The starting design was a nanobody directed at a transposase from Actinomycetes, possibly a single domain of that protein.

Target: MLAGVDDYDGVAYANMVFGEIDWGEVGEHNPATRAARKGTTEQNVHTEWATEACQDPRRWVRSAESRSGMTVKVTGWSASAGFLVTVVLAPKARPPGERWWGATAWKAKAAENKRYREG

Starting nanobody: QVKLQQSGGGLVQPGGSLRLSCAASESFFINMLMGWYRQAPGNQRELVATILGSRSTDYADSVKGRFTISRDNAKNTVYLQMNNLEPGDTAVYYCNLVLFHEGEDPDSYWGQGTQVTVSS

Predicted complex (target, then binder):
């Protein structure tokens, strides 16, 4: 079983630990070049900002609802960025442990900001 | 949309080596997480090795030091070099490709499977 509504392989989203996020070469592309690729209204996100968001004690972790079933989303505060960041991650192990692959990140959208503040 | 074609399996004696190949129908990019999984009869499919981009690798504990994942961008192919094979490595091996798109759910693709048998 991969990412489900309430858990990922039996690990509840609220219990997930993001001890290590490995961005590899993708960190220099997906989060960092959004404005150049998607237009000037998008915000580039440094991988350090994404890591900070994942460490936010108030972060909102949930299924990415991906067709692959392999990823989760985390929305949290990044002090360095000065805004909320949403991060897409895949676990390095099944069931998820503390080690993750970083896929992408963006400045949290209006709906994500609202959910975070209400929680 | 991406097709993955596997090859290189077979029957091998304990202690032997095999190299599995998985050729993709499209060029590789740095935002691809590629992996090898295996499934023995009666067991759940387990993750064996993954590679993100060109050299960020991770391995299951049971295969560390014996298996190596690599990729060849010129051939659009990912490899699993399996050394010092044991009967417990007997399984159908599947390659997997996950595309880490910006802001979208990742696409995931699977190869057709190849049998590896380590005979006693």
């Amino acid at each position: 079983m991969l990412a489900g509504v309430d858990d990922y392989d039996g690990v509840a989203y609220a219990n997930m630990v993001f001890g290590e996020i490995d961005w590899g070469e993708v960190g220099e592309h997906n989060p960092a070049t959004r404005a150049a690729r998607k237009g000037t209204t998008e915000q580039n996100v440094h991988t350090e900002w994404a890591t900070e968001a994942c460490q936010d004690p108030r972060r909102w972790v949930r299924s990415a609802e991906s067709r692959s079933g392999m990823t989760v989303k985390v929305t949290g505060w990044s002090a360095s960025a000065g805004f909320l960041v949403t991060v897409v991650l895949a676990p390095k192990a099944r069931p998820p442990g503390e080690r993750w692959w970083g896929a992408t990140a963006w400045k949290a959208k209006a709906a994500e900001n609202k959910r975070y503040r209400e929680g | 949309q991406v097709k993955l074609q596997q090859s290189g399996g077979g029957l091998v004696q304990p202690g032997g080596s095999l190299r599995l190949s998985c050729a993709a129908s499209e060029s590789f990019f740095i935002n691809m997480l590629m992996g090898w999984y295996r499934q023995a009869p009666g067991n759940q499919r387990e993750l064996v090795a993954t590679i993100l981009g060109s050299r960020s690798t991770d391995y299951a504990d049971s295969v560390k030091g014996r298996f190596t994942i690599s990729r060849d961008n010129a051939k659009n192919t990912v490899y699993l070099q399996m050394n010092n094979l044991e009967p417990g490595d007997t399984a159908v091996y599947y390659c997997n490709l996950v595309l880490f798109h910006e802001g979208e759910d990742p696409d995931s693709y699977w190869g057709q499977g190849t049998q590896v048998t380590v005979s006693s």

All structures and outcomes here came from computational prediction, and no binding was tested experimentally. Numbering is sequential along each chain and follows no antibody scheme.

The nanobody's L33 in CDR1 and L52, S56 and D58 in CDR2 gathered around the target's W101. In CDR3, F100 lay against the same strand, while acidic E102 and D107 reached the target's R37, K38 and R67. Each variant was built on the incumbent, the best design up to that point.

## Variant 1: positions 58 and 100

The swaps were D to Y at position 58 and F to L at position 100. D58 had formed a salt bridge with target R99, and F100 had rested on target A90, W101 and A103. The variant underperformed in silico and could not be placed reliably. Losing either the charge or the ring might have been responsible.

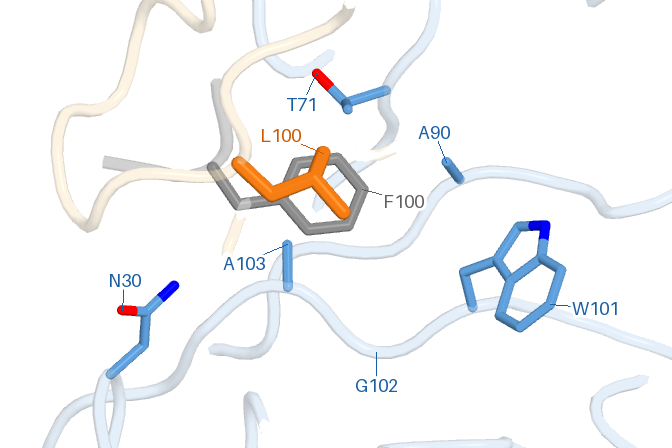
F to L at position 100 near target A90, W101 and A103, with the old side chain gray, the new one orange and target residues blue. Only one of the repeated predictions is pictured each time, with dashes for its possible hydrogen bonds; the text counts only contacts that most of the models share.

## Variant 2: position 106

P to A at position 106 replaced a CDR3 proline that grazed the target's S66 to S68 loop. The modelled interface improved greatly, making this the incumbent. A106 formed backbone hydrogen bonds with target R67 and S68, and neighbouring D105 bonded to the R67 backbone. Alanine has the amide hydrogen that proline lacks and a less constrained backbone, which probably let the loops pair.

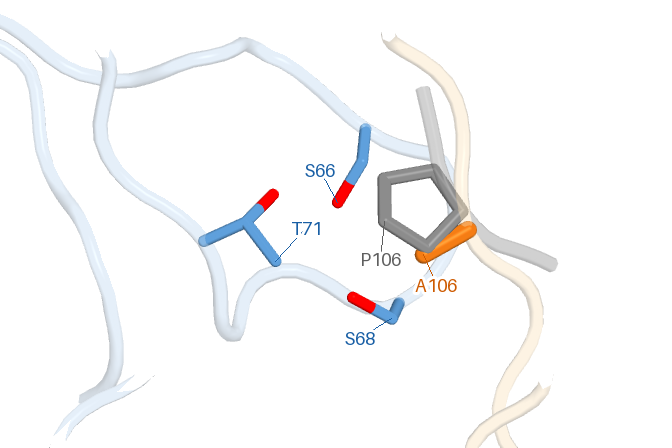
P to A at position 106, beside target S66, S68 and T71.

## Variant 3: position 100

F to I at position 100 removed the ring lying on target A90 and A103. The swap was predicted to be strongly deleterious, leaving no dependable pose. Branched isoleucine presumably could not cover these small residues as a flat ring did.

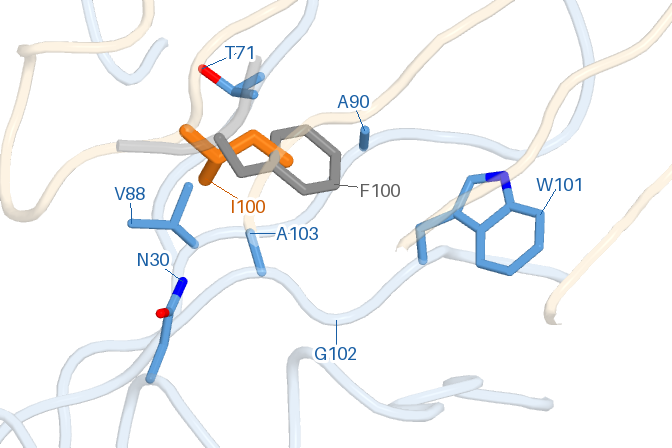
F to I at position 100, near target A90, W101 and A103.

## Variant 4: position 56

S to V at position 56 altered a CDR2 residue resting against target W101. The modelled interface deteriorated sharply, and the nanobody's placement became uncertain. Valine may have been too bulky or too nonpolar here.

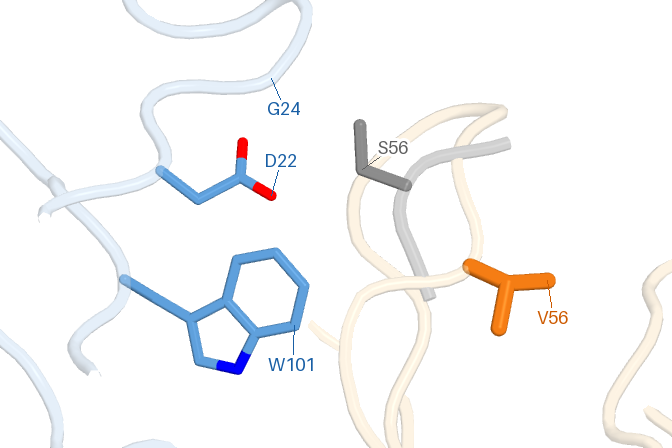
S to V at position 56, laid onto the earlier pose, with target D22, G24 and W101.

## Variant 5: position 58

D to I at position 58 removed an acid that now bridged target K92 and R99 and touched W101. This variant underperformed badly in silico, without a credible pose. A hydrocarbon side chain probably left both positive charges without a partner.

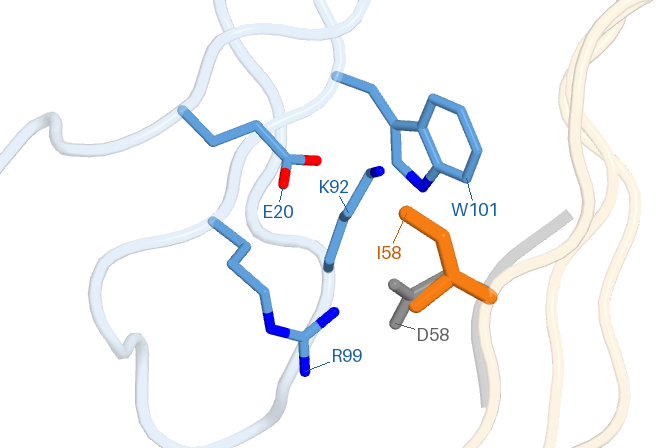
D to I at position 58, laid onto the earlier pose, with target K92, R99 and W101.

## Variant 6: position 102

E to P at position 102 replaced a salt bridge partner of target R37, whose backbone also bonded to target R34 and T104. The predicted effect was severely deleterious. Proline kept the R34 bond and touched target K38, but the R37 and T104 links vanished, plausibly because it offered neither charge nor amide hydrogen.

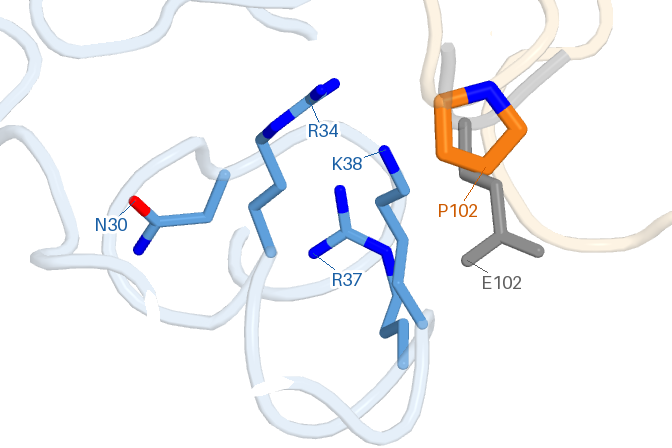
E to P at position 102, facing target R34, R37 and K38.

## Variant 7: positions 33 and 101

L to F at position 33 came with H to N at position 101. L33 had touched target W101, and H101 had made a backbone hydrogen bond to target N30. Together they greatly worsened the modelled interface. F33 still met W101, but the binder's S56 and D58 lost hold of it, and N101 lacked the N30 bond. Crowding by the ring was possible, though neither swap was isolated.

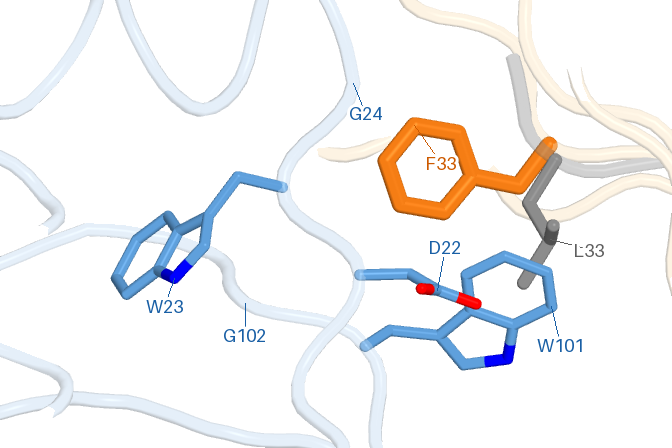
L to F at position 33 near target W101 and G102, with the old binder laid onto the new pose.

## Variant 8: position 106

A to G at position 106 trimmed the residue paired with the backbone of target R67 and S68. The variant underperformed in silico. That pairing disappeared, as did the hold of the binder's D105 on R67. Glycine has an amide hydrogen too, so alanine's methyl group probably helped by steadying the loop.

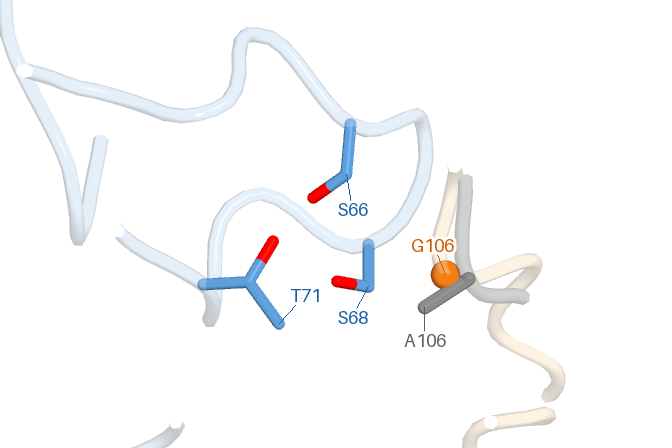
A to G at position 106, beside target S66, S68 and T71.

## Variant 9: position 105

D to L at position 105 replaced an acid that engaged both the charge and the backbone of target R67. The modelled interface deteriorated markedly. Leucine merely brushed target S66, apparently taking up room beside a polar loop without supplying any bonds in return.

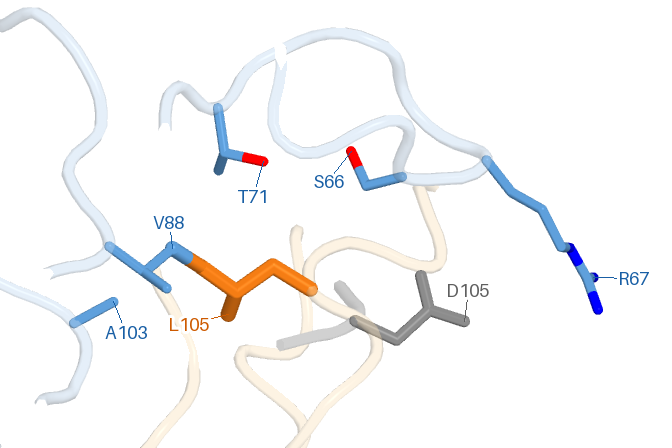
D to L at position 105, near target S66, R67 and T71.

## Variant 10: positions 53 and 105

The swaps were G to H at position 53, where glycine skimmed target E25, and D to Y at position 105, the partner of target R67. The pair was predicted to be highly deleterious, and no reliable complex emerged. Either added ring might have been hard to accommodate.

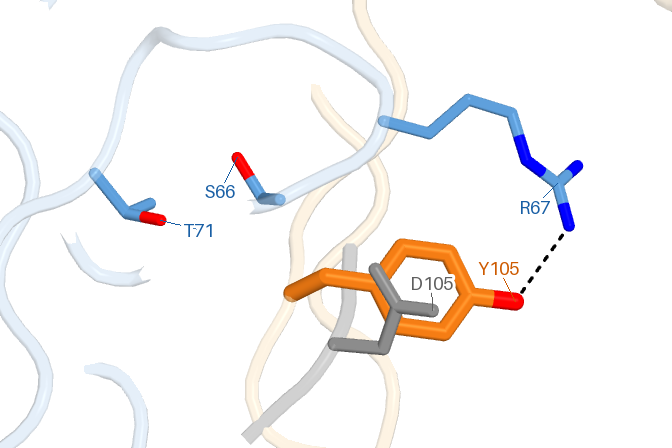
D to Y at position 105, near target S66, R67 and T71.

## Variant 11: positions 100 and 101

F to I at position 100 was combined with H to Y at position 101. Both old residues had bonded to target N30 through their backbones. The variant fell far below the incumbent in silico and lacked a trustworthy pose. Isoleucine alone had done likewise, so little could be learned about tyrosine.

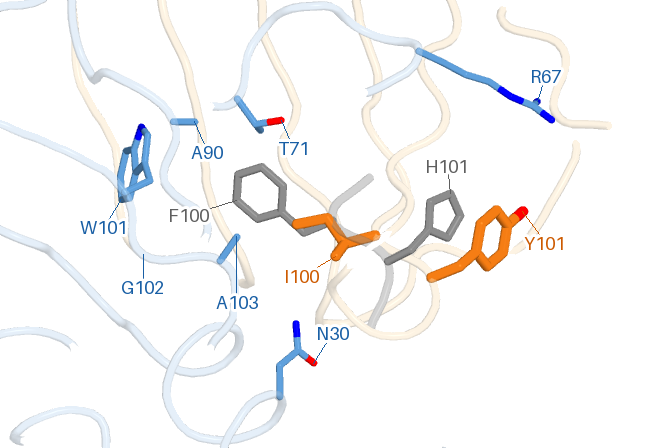
F to I at position 100 and H to Y at position 101, near target N30, A90 and A103.

## Variant 12: position 33

L to K at position 33 put a charge where leucine had leaned on target W101. The modelled interface deteriorated steeply, with no convincing placement. Burying lysine in this nonpolar contact was probably costly.

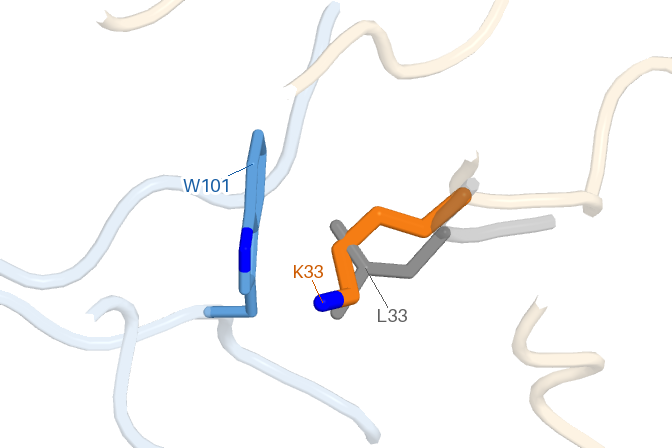
L to K at position 33, beside target W101.

## Variant 13: positions 33 and 105

L to F at position 33 and D to P at position 105 changed residues touching target W101 and R67, respectively. The prediction was strongly deleterious and gave no secure pose. A crowded tryptophan or a distorted CDR3 could each have accounted for it.

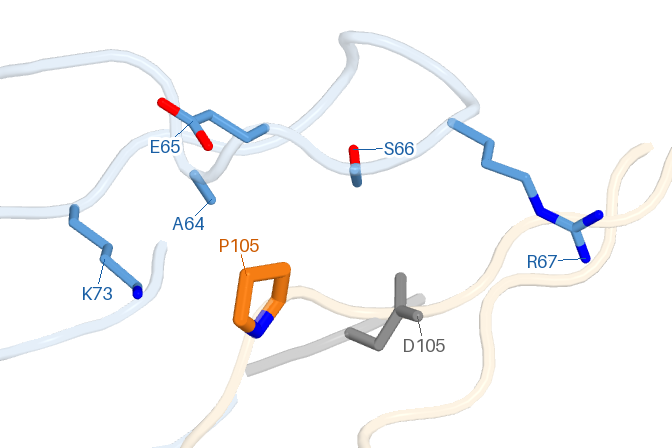
D to P at position 105, near target E65, S66 and R67.

## Variant 14: positions 54 and 107

S to G at position 54 removed a hydroxyl bonded to target E25, and D to M at position 107 removed an acid paired with target R67. The variant underperformed in silico. G54 kept the backbone bond to E25 and M107 lay against R67, but these apparently did not compensate for the lost polar side chains.

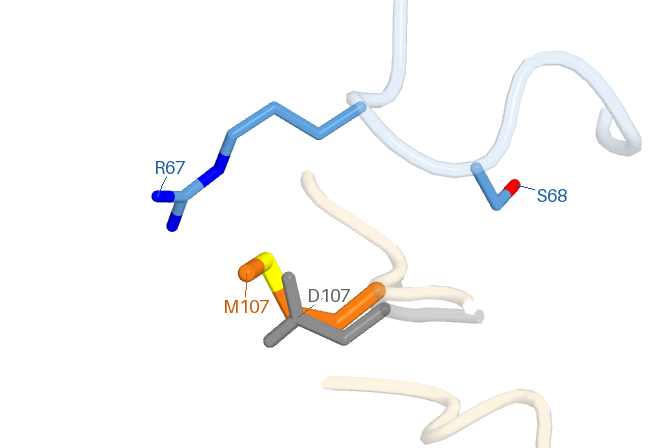
D to M at position 107, beside target R67 and S68.

## Variant 15: positions 52 and 104

L to W at position 52 accompanied E to L at position 104. L52 had touched target W101, while E104 had paired with target K73 and rested on W106. The modelled interface deteriorated drastically, and the pose became doubtful. Tryptophan may have been oversized, or the acid may have been missed.

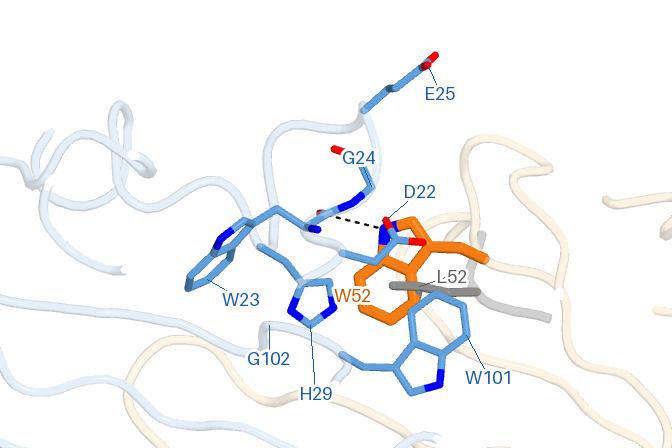
L to W at position 52, near target W23, E25 and W101.

## Variant 16: positions 57 and 101

The swaps were T to V at position 57, at the fringe of target W101, and H to F at position 101, whose backbone bonded to target N30. The variant underperformed by a wide margin in silico. V57 stayed peripheral, while F101 lost the N30 bond and only grazed target T104. A disturbed CDR3 was a plausible but unproven cause.

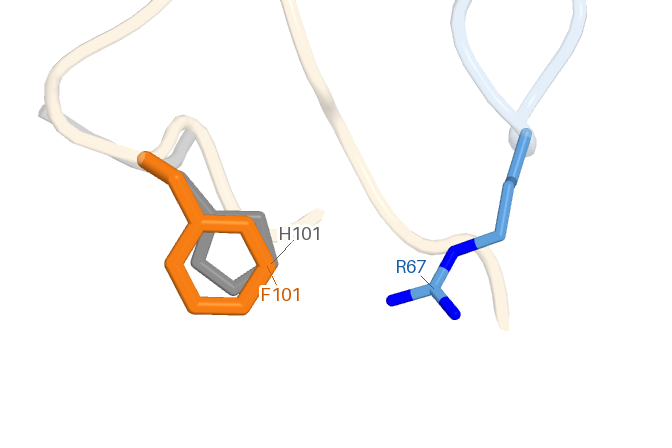
H to F at position 101, with target R67.

## Variant 17: positions 52 and 99

L to F at position 52 changed a contact with target W101, and L to Q at position 99 changed a residue with no lasting target contact. The pair was predicted to be beneficial and became the incumbent. F52 spread across target W23, V26, W101 and G102, while Q99 remained uninvolved. Fuller coverage of this nonpolar patch was the likelier explanation, although the swaps were not tested separately.

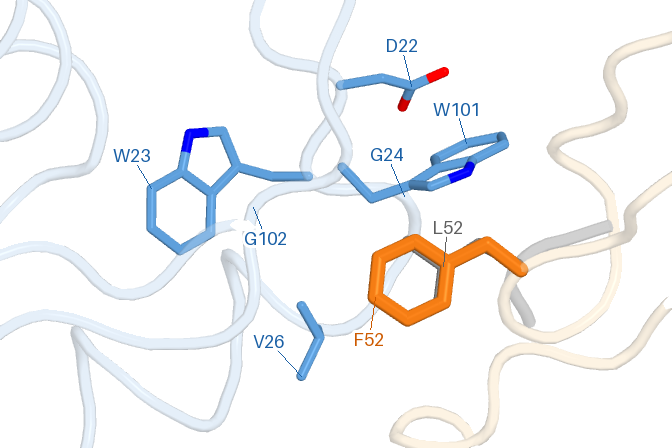
L to F at position 52, among target W23, V26, W101 and G102.

## Variant 18: positions 104 and 105

E to L at position 104 and D to E at position 105 altered residues engaging target K73 and R67, respectively. The modelled interface deteriorated heavily. L104 found no steady partner, E105 only skimmed target S66, and the binder's E102 lost its backbone bonds to target R34 and T104. Retaining a charge at 105 was not enough in this pair, perhaps because the loop's fit had changed.

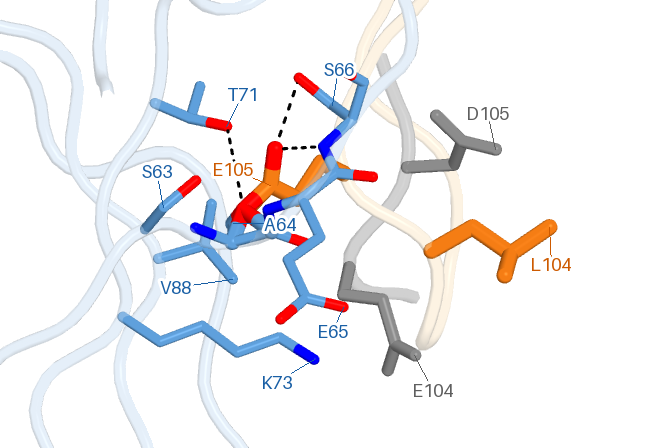
E to L at position 104 and D to E at position 105, near target S66, T71 and K73.

## Variant 19: positions 105 and 107

D to G at position 105 and D to E at position 107 replaced acids that both formed salt bridges with target R67. The variant outperformed the incumbent in silico and succeeded it. The pose shifted, and neither new residue made more than glancing contact. The binder's A106 now paired with the backbone of target A64, and framework L47 met target K92 and A93. Glycine may have allowed a rearrangement that larger residues at 105 did not, but its share could not be separated from that of E107.

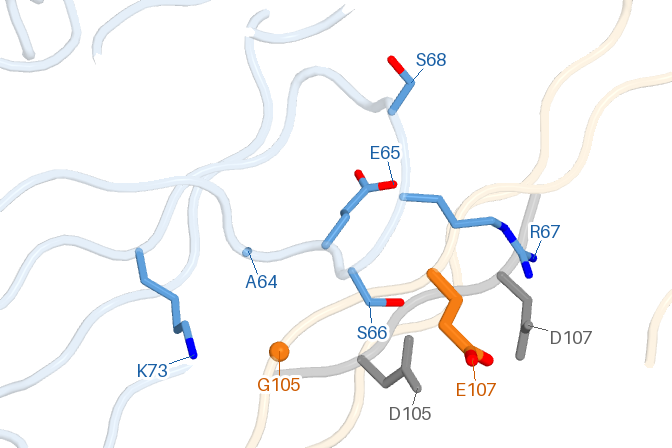
D to G at position 105 and D to E at position 107, along target A64 to S68.

## The resulting design

Variant 19 was the best overall, carrying F52, Q99, G105, A106 and E107. It far outperformed the start in silico, with a confidently modelled interface.

Final nanobody: QVKLQQSGGGLVQPGGSLRLSCAASESFFINMLMGWYRQAPGNQRELVATIFGSRSTDYADSVKGRFTISRDNAKNTVYLQMNNLEPGDTAVYYCNLVQFHEGEGAESYWGQGTQVTVSS

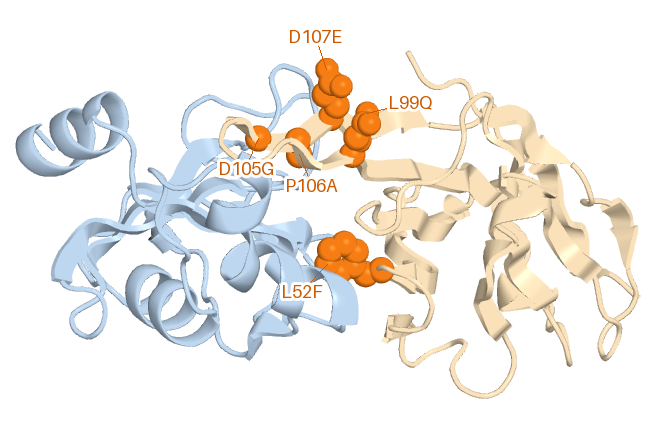
The final complex, with the target pale blue, the binder pale orange and side chains that differ from the start as orange spheres.

## What the target wanted

The predictions favored enclosing the target's W101 with leucine at binder position 33, phenylalanine at 52 and small, polar serine at 56. They also favored a flat ring at 100, finally seated on target V88 and A103. Around this core, the preferred designs kept D58 against target K92 and R99, E102 against target R37, S54 against target E25 and E104 beside target K73.

Along the target loop beginning at A64, backbone pairing appeared to matter more than any fixed salt bridge. Alanine at binder position 106 was preferred to both proline and glycine, and the acids facing target R67 could be given up when G105 and E107 arrived together with a shifted pose.

The predictions argued against lysine at binder position 33, valine at 56, isoleucine at 58 or 100, proline at 102 and leucine at 105. Every variant that replaced the binder's H101 or enlarged its residue 105 also fared worse, although most carried a second swap.